# Mutating a minibinder against the ATP synthase epsilon chain

A phenylalanine on a β-strand marks the binding site on the ATP synthase epsilon chain of Chromohalobacter salexigens. It shares the site with several leucines and with acidic side chains, offering a binder both nonpolar and charged partners.

Target sequence: MASFQCDIVSAEKAIFSGSAEQLIAAGVSGDLGILRGHAPLLTELKPGPVRVMREGGEEEVYYVTGGFLEVQPDVVSVLADTATRAHDLDEAAAEEARQEALKAMGDKQSDLDYTRAAAELAEAVAQLRTIQQLREKGSRR

Starting minibinder, 79 residues: SKSKKKIKKLLKKAKKILNRIIEVKKNPQDVEDPEKELRSLYKEFKSVFKELKKEFKKQGFSQEELQAALNYVLFGTRQ

A model of the two together, with the target as the first chain:
């Protein structure tokens, strides 16, 4: 299977650099699947998983809080605001954050309070989805 | 108009940053610390992109139109 160079970097550090056969990311306009030779593309990412299928069938899963996906024929870059390996995410904390956000949305006193709670909910849900995808990679076939 | 001139300047700056990112990734041996330079370039690009979003919103343009403009600037005619 054809491969491409894949880099995941943030403003603070390099997160991943290596060969990949596929990258899947959550773009603001929809999910994207990238194979070698994909047309050049720049798009903004929403909070969510970035999945990197390595040569040999291993999959790396990252949670990114946002950023950009830049696609070139042989090099794909994720320029992340922040990026965390999915393995390092705390499911109990993410579930607690989801419950707190839902409660705050029900108790809001202003549109600003509702907007803040909705953003917190979206991030918590994105983290929980990323954790779920990490669990499924070992059983995915 | 003044807003359209600002958008044009910001798009030119965004293109310059993205082209430098591509250059550093293609020729990392030509850069003393390519990872540090890429991180710096990303920070600068993010700042320019934030300003572009603000200006596009002022003109009533959608996020899809901003994405299309950036892709045109980066991958279209470079004159």
């Amino acid at each position: 299977m054809a491969s491409f160079q894949c880099d995941i970097v943030s403003a603070e550090k390099a997160i991943f650099s290596g060969s990949a056969e596929q990258l899947i990311a959550a773009g603001v306009s929809g999910d994207l699947g990238i194979l070698r030779g994909h047309a050049p593309l720049l798009t903004e990412l929403k909070p969510g998983p970035v999945r990197v299928m390595r040569e040999g069938g291993e999959e790396e899963v990252y949670y990114v809080t946002g950023g950009f996906l830049e696609v070139q024929p042989d090099v794909v870059s994720v320029l992340a605001d922040t990026a965390t390996r999915a393995h390092d995410l705390d499911e109990a904390a993410a579930e607690e954050a989801r419950q707190e956000a839902l409660k705050a949305m029900g108790d809001k006193q202003s549109d600003l309070d509702y907007t803040r709670a909705a953003a917190e909910l979206a991030e918590a849900v994105a983290q929980l989805r990323t954790i779920q995808q990490l669990r499924e990679k070992g059983s995915r076939r | 108009s003044k807003s359209k001139k600002k958008i044009k300047k910001l798009l030119k700056k965004a293109k310059k940053i993205l082209n430098r990112i591509i250059e550093v990734k293609k020729n990392p041996q030509d850069v003393e610390d390519p990872e540090k330079e890429l991180r710096s370039l990303y920070k600068e690009f993010k700042s320019v992109f934030k300003e572009l979003k603000k200006e596009f919103k002022k003109q009533g343009f959608s996020q899809e139109e901003l994405q299309a403009a950036l892709n045109y600037v980066l991958f279209g005619t470079r004159q």

In the starting complex, the binder's second helix set Y42, F45 and F49 against that phenylalanine, target F68, while its K46 and K53 formed salt bridges with target D81 and E44, respectively. The first helix reached target D7, Q72 and S77, and the third lay along the target from P40 to E44.

All structures and changes in binding were computed, and none was measured. Each design was made from the best one so far, called the incumbent, and compared with it. Mutations always refer to the binder.

1. K46Q+F75W reduced predicted binding. Binder K46 had paired with target D81, and binder F75 had rested on target P40 and L41. Glutamine gives up the charge and tryptophan demands more room, so either could have been responsible, but the mutant could not be placed reliably on the target. The starting design remained the incumbent.

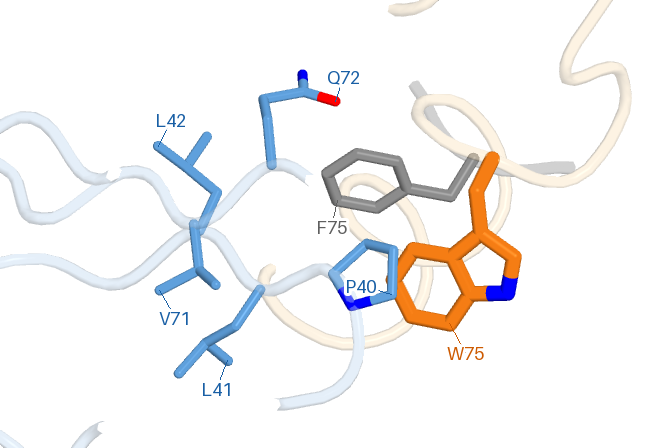
F75W near target P40, L41 and L42, with the old side chain in gray, the new one in orange and target residues in blue. Throughout, dashed lines are the polar contacts of just the one model drawn; the text counts only contacts that most of the models share.

2. L18M+R78L improved predicted binding and became the incumbent. Binder L18 had only grazed target L42 and E70, whereas methionine packed against L42, as binder F45 now did too. Binder position 78 made no lasting contact before or after. The flexible methionine may have fitted the nonpolar surface better, although its effect was not isolated.

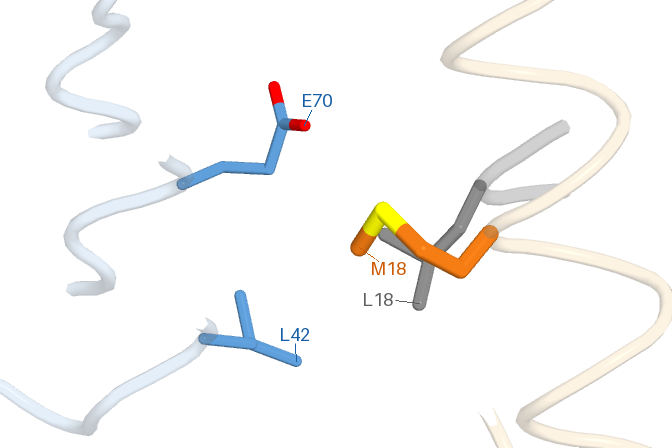
L18M beside target L42 and E70.

3. R39D+F45Y was strongly disfavored by the calculation. Binder R39 had touched target A11 and E12 and hydrogen-bonded to the A11 backbone, while binder F45 had lain against target L42 and F68. No dependable complex emerged. An acid near target E12 and a hydroxyl in a nonpolar contact were both plausible liabilities.

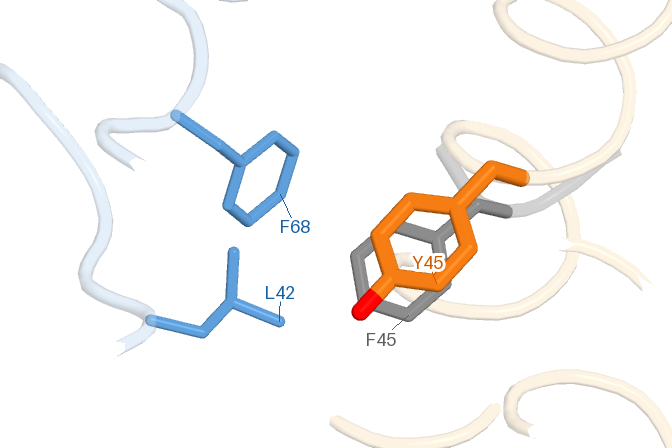
F45Y with target L42 and F68.

4. With I22R+N71R+F75M, predicted binding was much weaker. Binder I22 had been marginal, but N71 had hydrogen-bonded to the backbone of target L42, and binder F75 had covered target P40, L41 and L42. The new arrangement was uncertain. Replacing both the short amide and the ring may have loosened the third helix's hold.

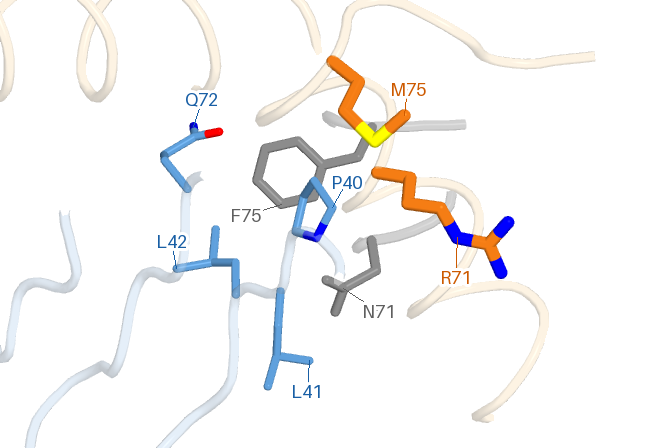
F75M and N71R near target P40, L41, L42 and Q72.

5. L74W alone weakened predicted binding. The binder's leucine had packed against target L42. Tryptophan was perhaps too bulky for that space, though the model was too uncertain to show where it went.

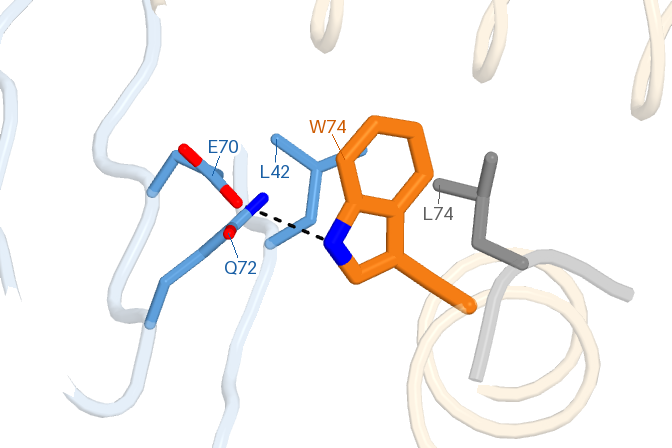
L74W among target L42, E70 and Q72.

6. I22V+K53I greatly reduced predicted binding. Binder I22 had merely brushed target E70 and Q72, whereas binder K53 had formed a salt bridge with target E44. Loss of that charge pairing was a possible cause, but the mutations came together and gave no trustworthy structure.

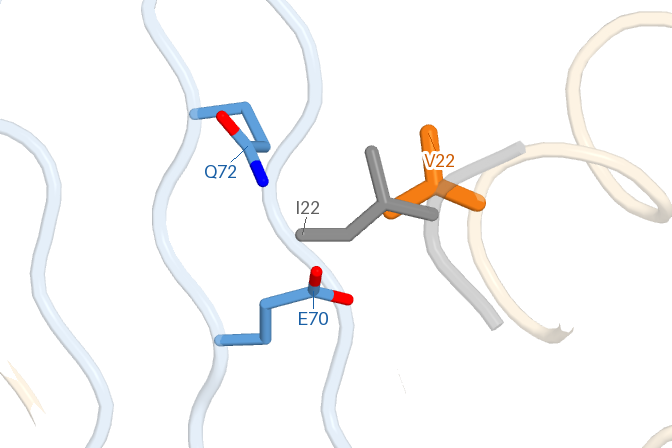
I22V next to target E70 and Q72.

7. E64M+L74Q was disfavored by the calculation. Binder position 64 lost only a faint contact with target S29. Binder Q74 packed along target P40 to L42 and hydrogen-bonded to the backbones of target L41 and V71, and binder V73 reached L42. However, binder F45 and N71 lost their packing and hydrogen bond, respectively, with target L42, and binder F49 left target E44. The new interactions apparently did not repay those displaced.

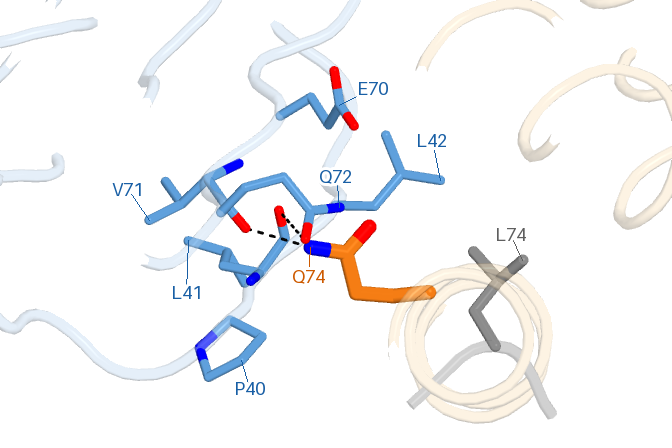
L74Q with target P40, L41, L42 and V71.

8. For Y42F+F49R+Q63R, predicted binding was far weaker. Binder Y42 had packed against target F68, L79 and A80 and hydrogen-bonded to D81 and the L79 backbone. Binder F49 had contacted target E44 and F68, while binder Q63 scarcely reached E44. No reliable placement was found. Removing the tyrosine hydroxyl or putting a charge beside target F68 could each have been costly.

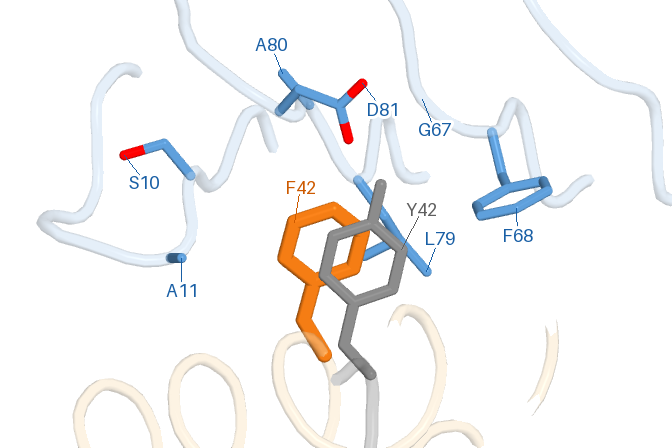
Y42F near target F68, L79, A80 and D81.

9. Q63Y strengthened predicted binding and was carried forward. Where the glutamine had hardly met target E44, tyrosine hydrogen-bonded to it and packed against target V28. A ring with a polar tip seemed to suit this mixed surface, even though binder Q67 stopped packing against target T43.

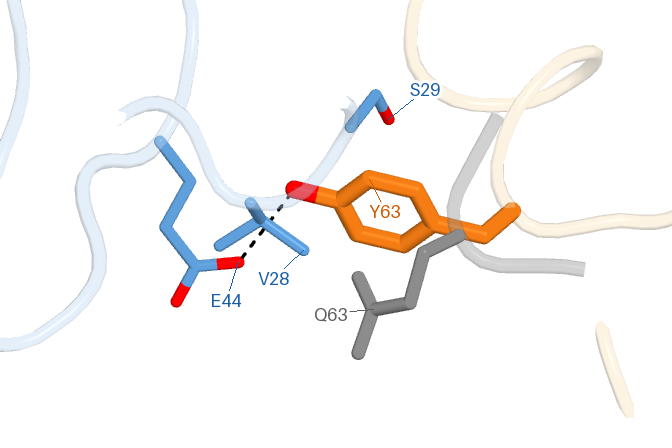
Q63Y beside target V28, S29 and E44.

10. I22D+Q67E was favored by the calculation and became the incumbent. Binder Q67 had hydrogen-bonded to target S29 and T43; glutamate kept the T43 bond, packed against that residue and bonded to the backbone of target E44. Binder position 22 traded packing against target E70 for a hydrogen bond to Q72, and binder M18 shifted from target L42 to E70. Carboxylates are good hydrogen-bond acceptors, which may have outweighed the repulsion between binder D22 and nearby target E70.

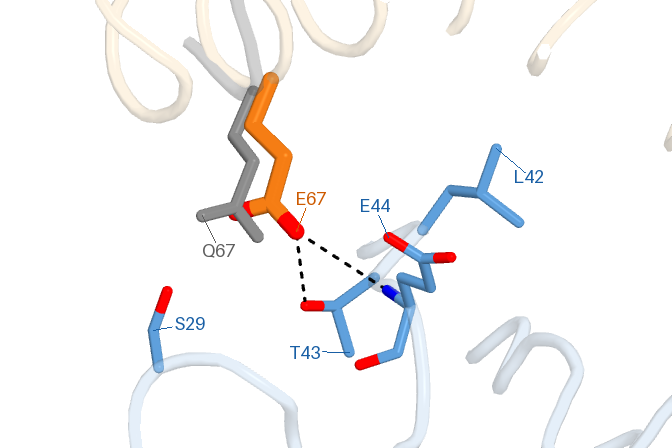
Q67E with target S29, T43 and E44.

11. I21F+E35Q+F75A lowered predicted binding. Binder F21 gained packing against target L79, as did binder L78 against target P40, while binder position 35 stayed peripheral. Alanine, however, kept none of the contacts that binder F75 had made with target P40, L41 and L42. Losing the ring was the likeliest cause.

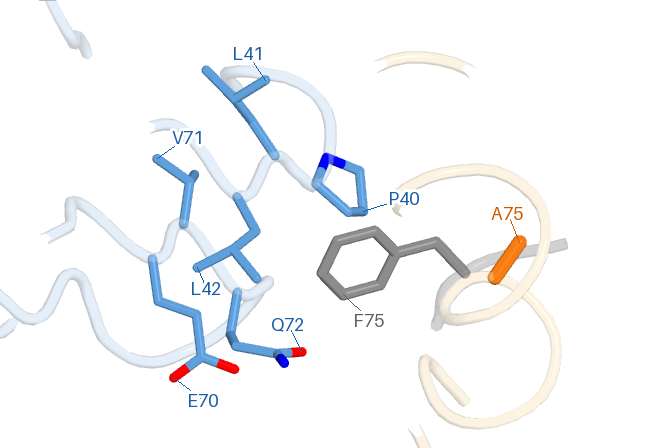
F75A opposite target P40, L41 and L42.

12. R39I+F49E+Y63F sharply reduced predicted binding. Binder I39 still touched target A11 and E12 but lacked arginine's bond to the E12 backbone. Binder E49 stayed on target F68 while bringing a negative charge close to E44. Binder F63 could not hydrogen-bond to target E44, and binder L70 left target L42. The poorer surroundings of E44 probably contributed.

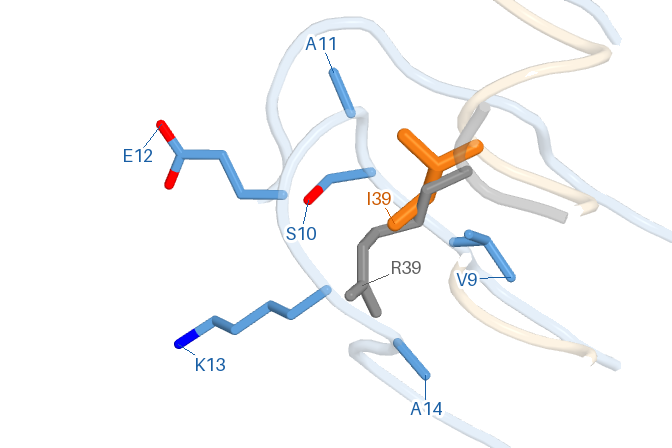
R39I along target residues V9 to A14.

13. K43D+F45A+K46F was heavily disfavored by the calculation. Binder position 43 stayed at the fringe, near target A11. Alanine lost the packing of binder F45 against target L42 and F68. Binder F46 spread over target F68, L79, A80 and D81 but gave up lysine's salt bridge, and binder Y63 and E67 lost their hydrogen bonds to target E44. A new ring one position along apparently could not make up for these losses.

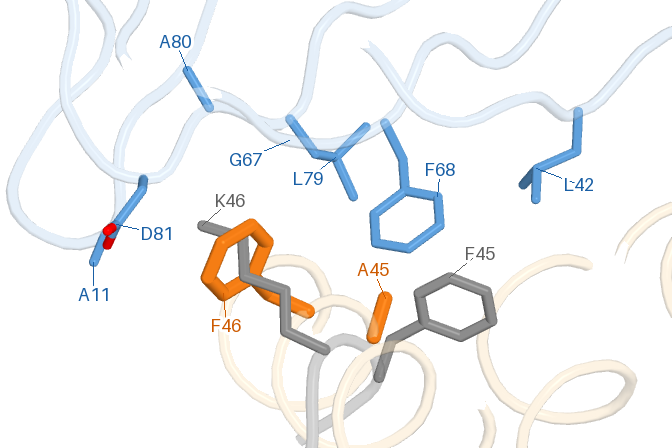
K46F and F45A near target L42, F68, L79 and D81.

14. With F49R+Y63R, predicted binding was greatly reduced. Binder R49 remained against target F68 and formed a salt bridge with E44, but binder K53 lost its own bridge there. Binder R63 still touched target V28 and hydrogen-bonded to S29 instead of E44. Binder E67 lost its backbone bond to target E44, and binder L70 its contact with target L42. The added positive charges seemed to displace useful interactions.

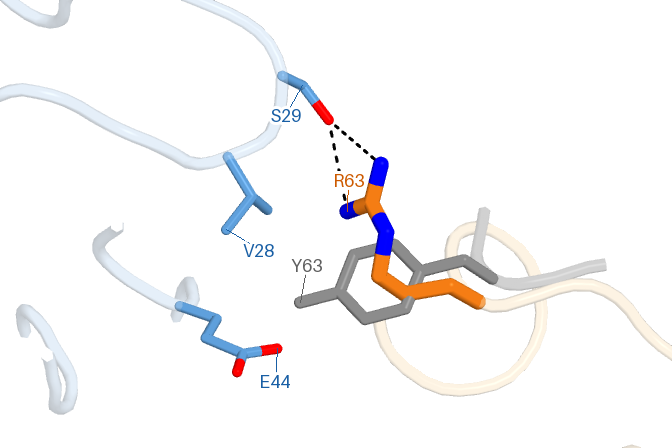
Y63R with target V28, S29 and E44.

15. L38I+R39A+F61L gave stronger predicted binding, and all three mutations were kept. Binder A39 retained contact with target A11 but lost arginine's packing and backbone bond at E12. Binder I38 just reached target L79, and binder position 61 had no persistent contact in either form. These contacts did not explain the gain.

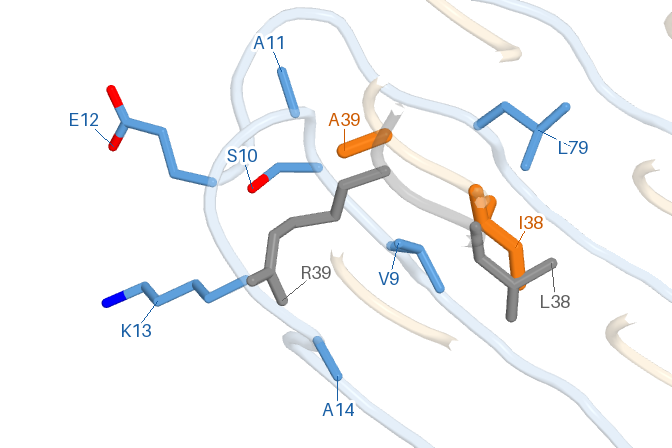
R39A and L38I near target A11, E12 and L79.

16. D22S+K26T+Q79W left predicted binding essentially unchanged, so the incumbent stood. Serine removed both the charge conflict with target E70 and the hydrogen bond to Q72, effects that may have cancelled. Binder position 26 stayed out of the interface, and binder W79 picked up target L41 without evident net benefit.

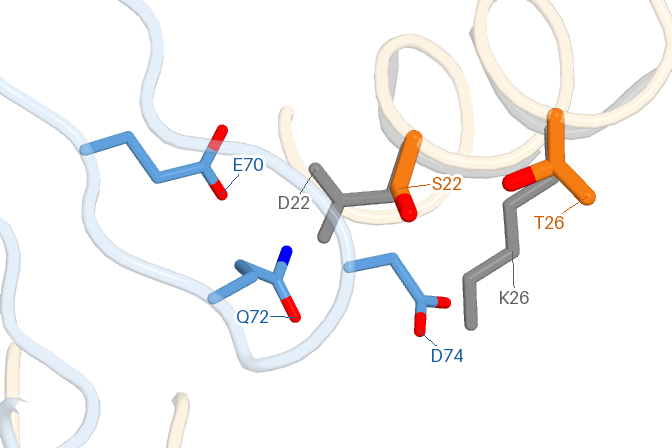
D22S and K26T beside target E70, Q72 and D74.

17. A39D+F49I+N71A made predicted binding much weaker. Binder positions 39 and 49 still touched target A11 and F68, respectively, but alanine could not replace the bond from binder N71 to the target L42 backbone. Along the same helix, binder L70 left target L42, and binder Y63 took the place of E67 in bonding to the target E44 backbone. Binder N71 may have helped to position this helix, though the other mutations could also have mattered.

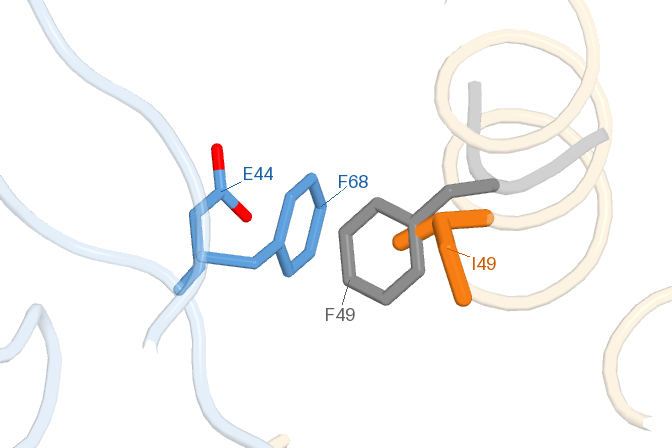
F49I with target E44 and F68.

18. After K12E+K25L+K26R, predicted binding was about the same, and the incumbent was retained. Leucine lost the salt bridge to target D7 and the hydrogen bond to S77, only skimming target V9, S77 and L79. Binder position 12 made no stable contact, and binder R26 barely reached target Q72. The polar contacts of binder K25 thus appeared dispensable, unless the other mutations compensated.

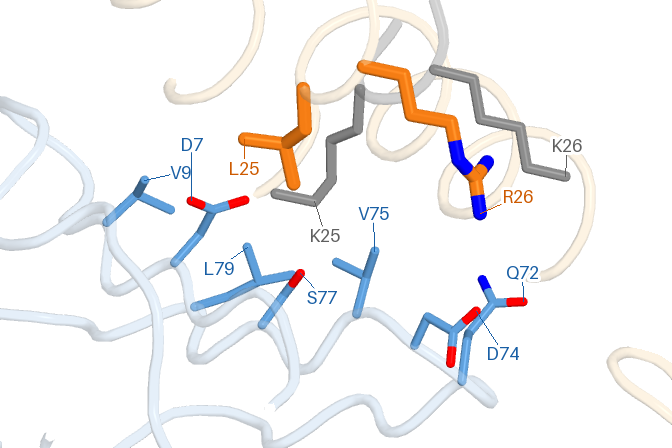
K25L and K26R near target D7, Q72, S77 and L79.

The best design overall was design 15, which carried L18M+I22D+L38I+R39A+F61L+Q63Y+Q67E+R78L. Its predicted binding was far stronger than that of the starting design, and its interface was modelled with confidence.

Final sequence: SKSKKKIKKLLKKAKKIMNRIDEVKKNPQDVEDPEKEIASLYKEFKSVFKELKKEFKKQGLSYEELEAALNYVLFGTLQ

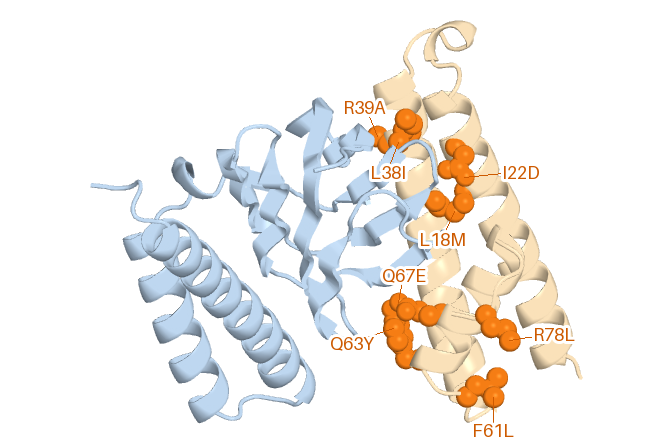
The whole final complex, with the target in pale blue, the binder in pale orange and side chains that differ from the start as orange spheres.

The predictions favored a binder that covered target L42 and F68 with well-fitted nonpolar side chains. Binder Y42, F45 and F49 supplied aromatic rings against F68, while binder M18, F45, L70, L74 and F75 gathered around L42. At binder position 74, leucine was preferred to the larger tryptophan. Evidence for the aromatic residues came only from combined mutations, and L70 was never varied.

Around this core, the favored designs offered specific polar partners. Binder Y63 bridged target V28 and E44, and binder E67 and N71 hydrogen-bonded to the target backbone at E44 and L42. Lysines at binder positions 46 and 53 paired with target D81 and E44. At the edge, a small polar residue sufficed at binder position 22 and alanine at 39, and position 25 seemed tolerant.

The calculation disfavored designs that replaced binder Y42, F45, F49, N71 or F75, removed the lysine at 46 or 53, or put arginines at 49 and 63 near target E44. Across these designs, it tended to favor additions that left the aromatic core, its flanking salt bridges and the backbone hydrogen bond of binder N71 in place.